Biochemist: A tryptophan near the N-terminus stands out at this site on a DUF1318 domain-containing protein from Verrucomicrobiota. The binder is an antibody Fv.

Target: MKKTSWTLIFAIASVAIGLVPQNAMAQNDEASIKQRMLARIASVDTLKLSGSVGENNKGFLEQRAMLNPAQTKTMNDENGDRKALYTILANRLGLSVAVVGQGRAESIREKSAPGVWAQQPSGQWSKT

Starting design: VH: EVQLVQSGAEVKKPGSSVKVSCKASGGSFRNSIISWVRQAPGQGLEWMGVIVPRFGSTDYAQKFQGRVTITADESTSTAYMELSSLRSEDTAVYYCARRLVFTERPTPAYWGQGTLVTVSS VL: NFMLTQPHSVSESPGKTVTISCTRSSGSIGISFVQWYQQRPGSAPTTVIYRNNQRPSGVPDRFSGSIDSSSNSASLTISGLKTEDEADYYCQSSDVSTSSDVFGGGTKLTVL

Predicted starting complex, target first:
């Protein structure tokens, strides 16, 4: 069986044309989203290894224990960027956002370090 | 070769259900997107819903939500569409269409031959 | 959801070129891929264009697809028309947020 590769990434976006007012353009383009996600890896990993959040079967972080405001912001910022990225990928691949998220969840379950809460396709939670 | 073979024509009474099968060959069934599309006599194509066998996930057109159930059996490489509470306006040819997407080269959609379902008293 | 609008019918003589339009009602035509299906009378649809402008194996190169952002439409162009091209043609795109496929109403091509 061929494993799905989610490294299908990066068409450099051709800019939608017209003058873009000042510096308001493209703040949610694919490259910017990925840079924020890369910068956030350590914070997200800390939350996952503590058990405070887990990886649900839709490809998002899900709260599993009490979070302080900074931890909540970290989770919400990550989920916002994930949704934006999944939307870009869904349009490019001819898939739905839900299917892209499910594919990401599958990859995360396969590749997570031990001790991370992950939700199975059935809906049951287990540690990796 | 990618190929889809559907079950034979059916005649149904109002209020009953119909289950149409779509057996796929060629390529990985698990890496398919399988859509169901119907066409009433003299009318255009109408999307009903979709299944992704890899994840078992489905989505349905709002018009059919609550009446349609799409399933897949990986062991037989077969998708199913069941439409319940049939009415005369459900008389149509029902098609399955398949494309492969979790591969290096996504394919075009390949269509089954169609299944005529006639709903009459 | 959005709608895809096609002309009801088009006609043209053998050897000539026809273009069938597919106009999207809301959101950009370029946001999702457009497919084109051919359906001859009594037959299942077959794909003639996918991913805006790609031809499946076995589809003649006289079939081509394009996208135009200024008119928010897709086009199927058939050059060197043959009588065997007489069929109904449907465009299709996807609404990825609702996981739904949207079909145009279809265009009957007559080759006279």
């Amino acid at each position: 069986m061929k494993k799905t590769s989610w490294t299908l990434i990066f068409a450099i976006a051709s800019v939608a044309i017209g003058l873009v007012p000042q510096n308001a353009m493209a703040q949610n383009d694919e490259a910017s989203i990925k840079q924020r996600m890369l910068a956030r890896i350590a914070s997200v990993d800390t939350l996952k290894l503590s058990g405070s959040v887990g990886e649900n079967n839709k490809g998002f972080l899900e709260q599993r224990a009490m979070l302080n405001p900074a931890q909540t912001k970290t989770m919400n910022d990550e989920n916002g960027d994930r949704k934006a990225l999944y939307t870009i990928l869904a349009n490019r691949l001819g898939l739905s956002v839900a299917v892209v998220g499910q594919g990401r969840a599958e990859s995360i379950r396969e590749k997570s370090a031990p001790g991370v809460w992950a939700q199975q396709p059935s809906g049951q939670w287990s540690k990796t | 070769e990618v190929q889809l073979v559907q079950s034979g024509a059916e005649v149904k009474k109002p209020g009953s259900s119909v289950k149409v099968s779509c057996k796929a060959s060629g390529g990985s069934f698990r890496n398919s997107i399988i859509s169901w599309v119907r066409q009433a006599p003299g009318q255009g194509l109408e999307w009903m819903g979709v299944i992704v066998p890899r994840f078992g996930s489905t989505d349905y057109a709002q018009k059919f939500q609550g009446r349609v159930t799409i399933t897949a059996d990986e062991s037989t490489s077969t998708a199913y569409m069941e439409l319940s509470s049939l009415r005369s306006e459900d008389t149509a040819v029902y098609y399955c269409a398949r494309r492969l997407v979790f591969t290096e080269r996504p394919t075009p959609a390949y269509w089954g031959q169609g299944t005529l379902v006639t709903v009459s008293s | 959801n959005f709608m895809l609008t096609q002309p009801h019918s088009v006609s043209e003589s053998p050897g000539k070129t026809v273009t069938i339009s597919c106009t999207r009602s809301s959101g950009s035509i370029g946001i999702s891929f457009v497919q084109w299906y051919q359906q001859r009378p009594g037959s299942a649809p077959t794909t003639v264009i996918y991913r805006n402008n790609q031809r499946p194996s076995g589809v003649p190169d006289r079939f081509s697809g394009s996208i135009d952002s200024s008119s928010n439409s897709a086009s199927l162009t058939i050059s060197g028309l043959k009588t065997e091209d007489e069929a109904d043609y449907y465009c299709q795109s996807s609404d990825v947020s609702t996981s739904s496929d949207v079909f145009g109403g279809g265009t009957k091509l007559t080759v006279l």

Structural biologist: Every structure and binding effect here is computed, not measured. H: and L: mark the binder's heavy and light chains, each numbered sequentially, and target residues have no prefix. Initially, H:F102 meets that tryptophan, W6, and joins H:I33 and H:V101 around L95.

Biochemist: L:V96 rests against A90 and N91. Is V to F at position L:96 affinity-enhancing, affinity-reducing or neutral?

Structural biologist: Strongly affinity-reducing, by prediction. The mutant has no reliable placement on the target, perhaps because the ring needs more room than valine.

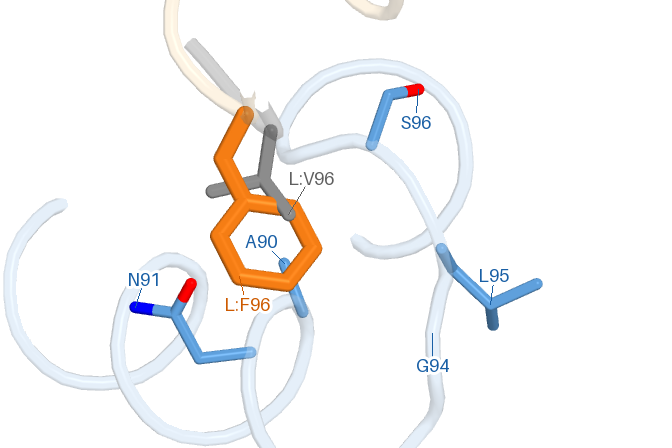
V to F at position L:96 is overlaid on the parent's pose, with the old side chain gray, the new orange, and target residues including A90 and N91 blue. Each close-up shows one of several predicted models, with close polar atoms joined by dashes; the description keeps to bonds found in a majority of the models.

Biochemist: Take I to G at H:33, R to K at H:54, I to F at L:31 and Q to K at L:54. H:I33 touches L95, H:R54 pairs with E106, L:I31 meets N91, and L:Q54 has no stable partner. Is the effect positive, negative or null?

Structural biologist: The computed effect is very negative, and no dependable complex emerges. Glycine may cost packing on L95, but no substitution is isolated.

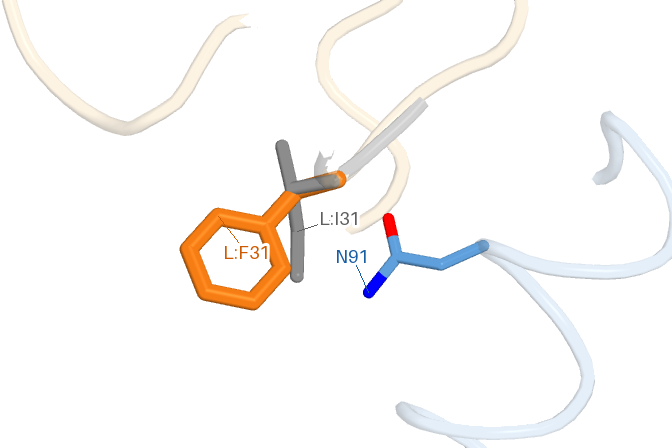
I to F at position L:31 is overlaid on the parent's pose beside N91.

Biochemist: L:S99 grazes S96. Does binding survive S to Y at position L:99?

Structural biologist: Yes, predicted binding is about the same, so the parent stays. Tyrosine lies against L95 and S96 while L:I31 loses N91, plausibly an even trade.

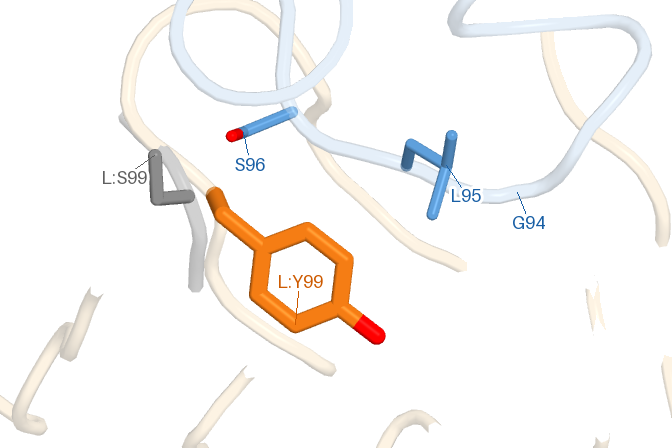
S to Y at position L:99 appears with G94, L95 and S96.

Biochemist: H:V101 contacts L95. Is binding better after V to W at position H:101?

Structural biologist: Not better; essentially unchanged in the model, so valine stays. Tryptophan reaches W6 and I9 as well as L95, and the contacts don't explain why that brings no gain.

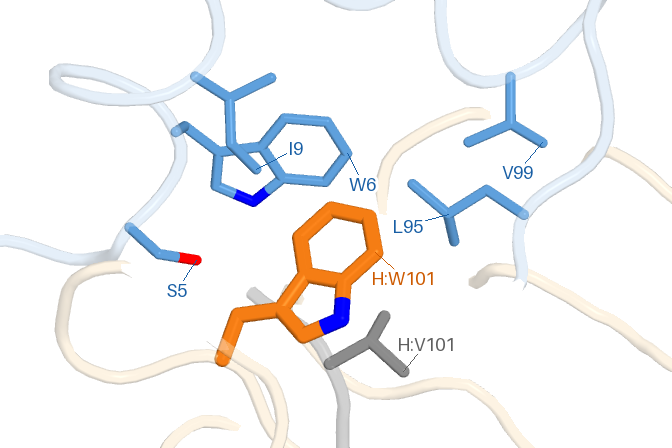
V to W at position H:101 appears with W6, I9 and L95.

Biochemist: Say whether V to I at position H:101, the same L95 contact, raises binding.

Structural biologist: It is predicted to, and this mutant becomes the parent. Isoleucine still touches L95, and its extra carbon may fit that nonpolar surface more snugly.

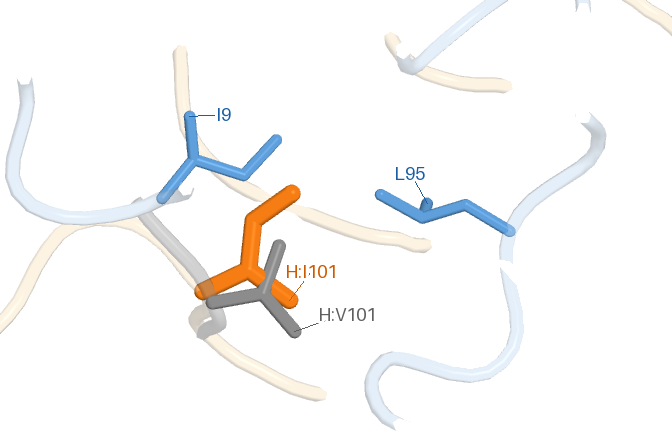
V to I at position H:101 appears near I9 and L95, with the old binder overlaid on the new pose.

Biochemist: H:F55 covers V99, Q102, G103 and E106. How do you classify F to S at position H:55?

Structural biologist: As strongly affinity-enhancing in the prediction, so it carries forward. Serine keeps only Q102, and the binder shifts. H:R30 gains a salt bridge to E106, H:I33 reaches L93 and H:V52 meets L95. H:I101 leaves L95, and hydrogen bonds from H:R99 to G94 and L:S32 to N91 disappear. The benefit may come from repositioning more than from serine itself.

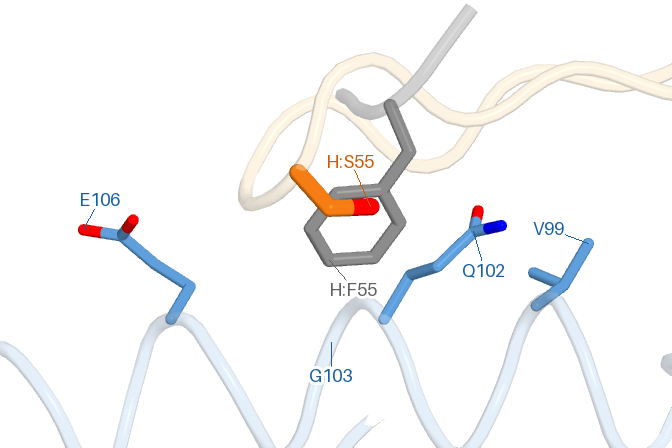
F to S at position H:55 is shown with V99, Q102, G103 and E106.

Biochemist: Consider R to F at H:54, S to K at H:57, I to M at H:101 and R to K at H:105. Currently H:R54 touches W6 and E106 and pairs with E110, while H:S57 touches V99 and hydrogen-bonds to Q102. H:I101 meets W6 and L93, and H:R105 lies against the like-charged R92. Positive, negative or null?

Structural biologist: Sharply negative for modelled affinity, with no trustworthy pose. Losing the salt bridge and the short hydrogen-bonding serine could matter, though the causes can't be separated.

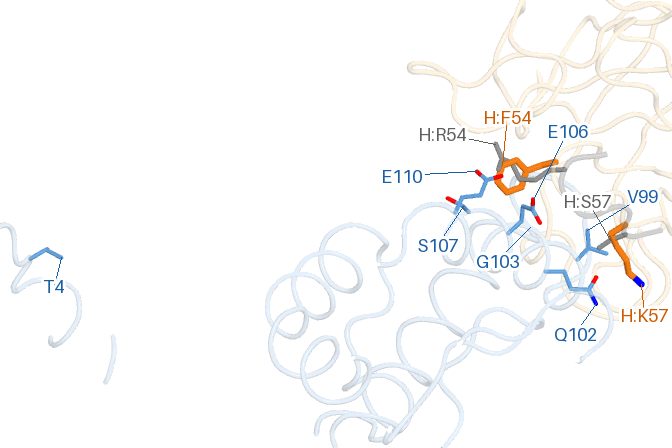
R to F at H:54 and S to K at H:57 are shown with Q102, E106 and E110.

Biochemist: L:S94 sits against G94. Does binding survive S to Y at position L:94 intact?

Structural biologist: No, it is predicted to weaken. Tyrosine contacts A90, G94 and L95 and hydrogen-bonds to the backbone of L95 and S96. The binder moves, gaining hydrogen bonds to Q102, G94 and N91, but H:R30 loses E106, H:I33 loses L93 and H:V52 loses L95. Those losses may outweigh the gains.

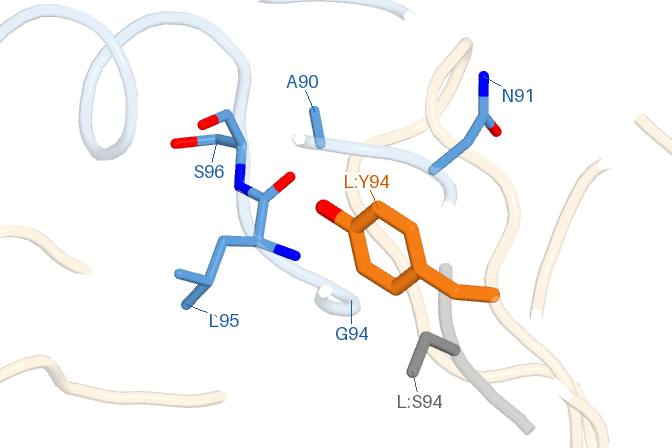
S to Y at position L:94 is shown with A90, G94, L95 and S96.

Biochemist: Now V to L at H:50, S to T at H:57, T to D at H:103 and P to A at H:106. H:V50 skims L95, H:S57 engages V99 and Q102, H:T103 brushes L8, and H:P106 rests on L93. Is binding better, or not?

Structural biologist: Not better. It's computed to be worse. Leucine meets L95 and threonine keeps the Q102 hydrogen bond, but aspartate has no lasting contact and alanine hardly reaches L93. H:I33 also loses L93, and L:V96 loses G94 and its backbone bond to S96. Thinner packing around L93 may contribute.

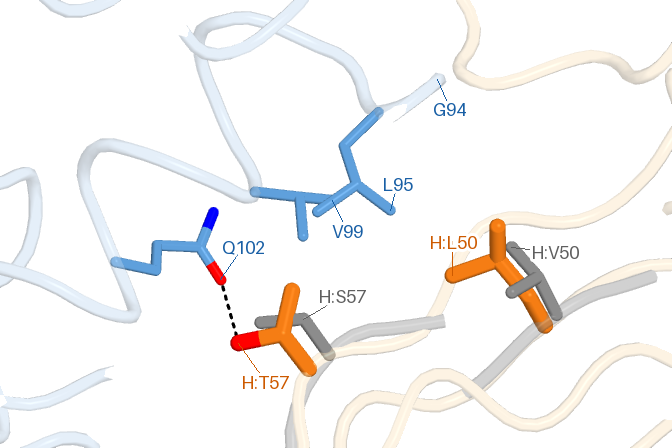
S to T at H:57 and V to L at H:50 appear with L95, V99 and Q102.

Biochemist: Combine I to A at H:33, S to F at H:55, I to V at H:101 and R to K at H:105. Both isoleucines touch L93, with H:I33 also on L95 and H:I101 on W6. H:S55 meets Q102, and H:R105 meets R92. Does this raise binding?

Structural biologist: It doesn't; predicted binding falls steeply. In a shifted pose, phenylalanine spans W6, V99, Q102 and G103, alanine only grazes L95, valine contacts L95, and lysine has no steady partner. H:R30 and H:R54 lose contacts with E106. Shortening both isoleucines plausibly costs useful hydrophobic packing.

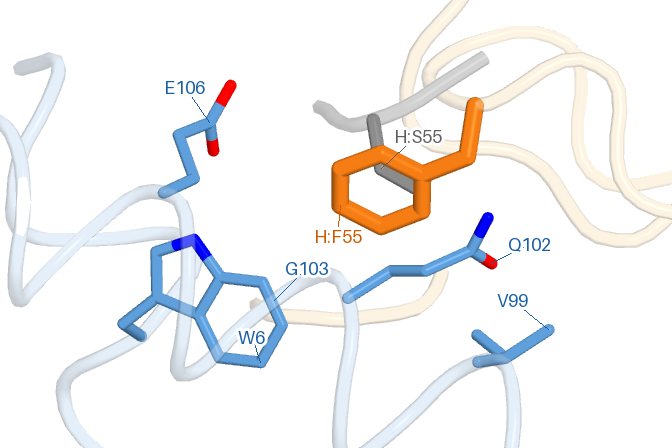
S to F at position H:55 appears with W6, V99, Q102 and G103.

Biochemist: L:V96 now touches A90, G94 and L95, and its backbone bonds to that of S96. How do you classify V to M at position L:96?

Structural biologist: Severely affinity-reducing, by computation, with no credible pose. Since a flexible chain fares as the ring does, space here is probably tight.

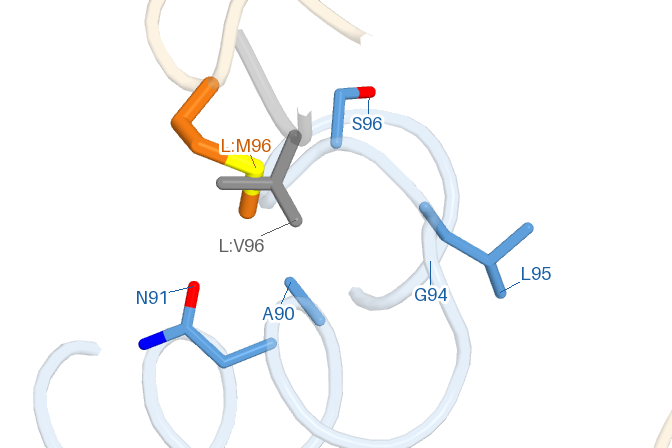
V to M at position L:96 appears with A90, G94, L95 and S96.

Biochemist: Take S to F at H:55, T to R at H:103, Q to K at L:54 and S to Y at L:94. H:S55 touches Q102, H:T103 skims L8, L:Q54 lacks a stable contact, and L:S94 meets G94. Is the effect positive, negative or null?

Structural biologist: Positive for predicted affinity, making this the parent. Phenylalanine covers W6, V99, Q102, G103 and E106. Tyrosine lies on G94 and L95 and bonds to the backbone of L95 and S96. Neither new basic residue holds a target contact. H:N31 and H:V52 gain W6, although H:R30 loses E106, H:I33 loses L93 and H:V52 loses L95. Each aromatic fares worse than serine when compared alone, so their value seems to depend on the combination.

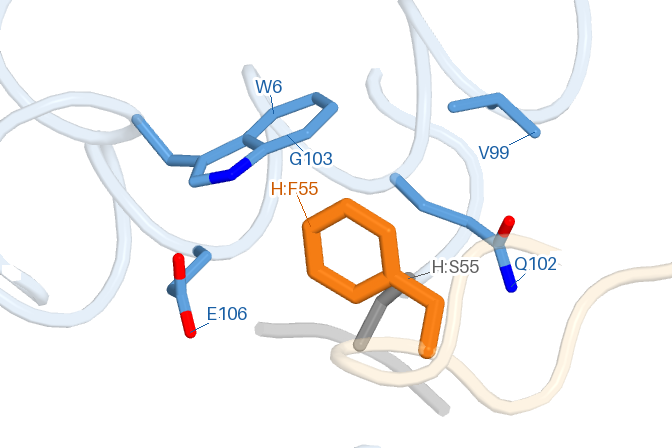
S to F at position H:55 is shown with W6, V99, Q102 and E106.

Biochemist: Consider R to Q at H:30, V to W at H:52, P to D at H:106 and S to L at L:32. H:R30 has no steady partner, H:V52 touches W6 and V99, H:P106 brushes R92 and L93, and L:S32 hydrogen-bonds to N91. Does binding survive intact?

Structural biologist: No, it is expected to weaken greatly, and the placement is uncertain. Tryptophan may crowd W6, and leucine's side chain cannot hydrogen-bond to N91, but neither is tested alone.

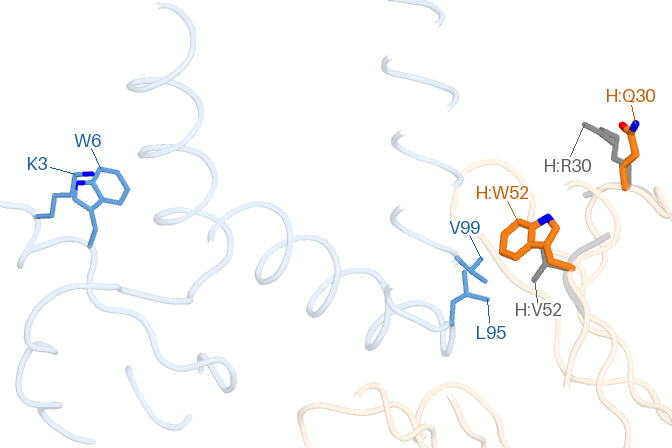
V to W at H:52 and R to Q at H:30 are shown with K3, W6 and V99.

Biochemist: Now I to A at H:33, I to V at H:101, K to Q at L:54 and Y to S at L:94. H:I33 touches W6 and L95, and H:I101 meets W6, I9 and L93. L:K54 has no stable contact, and L:Y94 engages G94 through S96. Is binding better?

Structural biologist: No, the prediction is much worse. Alanine and glutamine hold no contacts, valine meets only L95, and serine skims N91 and G94. H:N31 and H:V52 lose W6, though H:F102 picks it up. The smaller side chains probably loosen the packing around W6 and the loop.

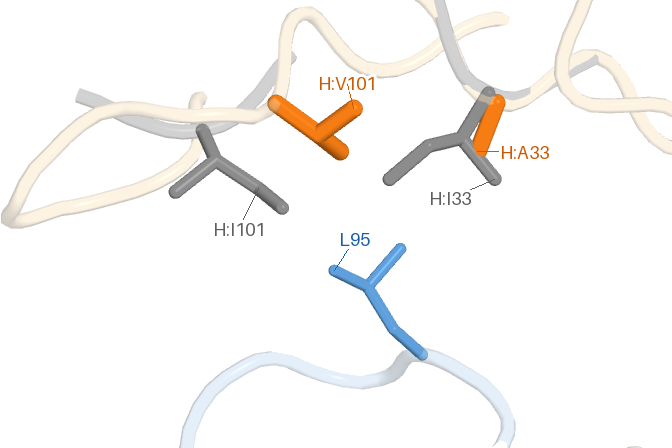
I to V at H:101 and I to A at H:33 appear beside L95, with the old binder overlaid on the new pose.

Biochemist: Which design is best overall?

Structural biologist: The current parent, predicted to bind far better than the start, with a confidently modelled interface. It carries V to I at H:101, T to R at H:103, Q to K at L:54 and S to Y at L:94.

Its sequence: VH: EVQLVQSGAEVKKPGSSVKVSCKASGGSFRNSIISWVRQAPGQGLEWMGVIVPRFGSTDYAQKFQGRVTITADESTSTAYMELSSLRSEDTAVYYCARRLIFRERPTPAYWGQGTLVTVSS VL: NFMLTQPHSVSESPGKTVTISCTRSSGSIGISFVQWYQQRPGSAPTTVIYRNNKRPSGVPDRFSGSIDSSSNSASLTISGLKTEDEADYYCQSYDVSTSSDVFGGGTKLTVL

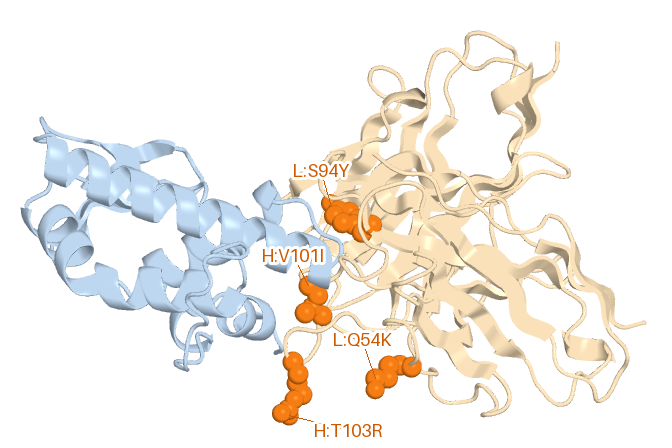
The final complex shows the target in pale blue, the binder in pale orange, and side chains that differ from the start as orange spheres.

Biochemist: What does this target want from a binder?

Structural biologist: The predictions favor medium-sized hydrophobic side chains over W6, L93, L95 and V99, supplied by H:I33, H:V52 and H:I101. Isoleucine at H:101 helps by itself, whereas tryptophan adds contacts without benefit. Around them sit polar partners: H:N31 for W6, H:R54 for E106, H:S57 for Q102, L:S32 for N91, and H:R99 for the backbone of L93 and G94.

The aromatics H:F55 and L:Y94 suit the helix around Q102 and the L95 loop, but are favored only together and alongside H:R103 and L:K54. The predictions argue against enlarging L:V96 and, less directly because those substitutions come in groups, against shrinking H:I33 or adding bulk at H:52.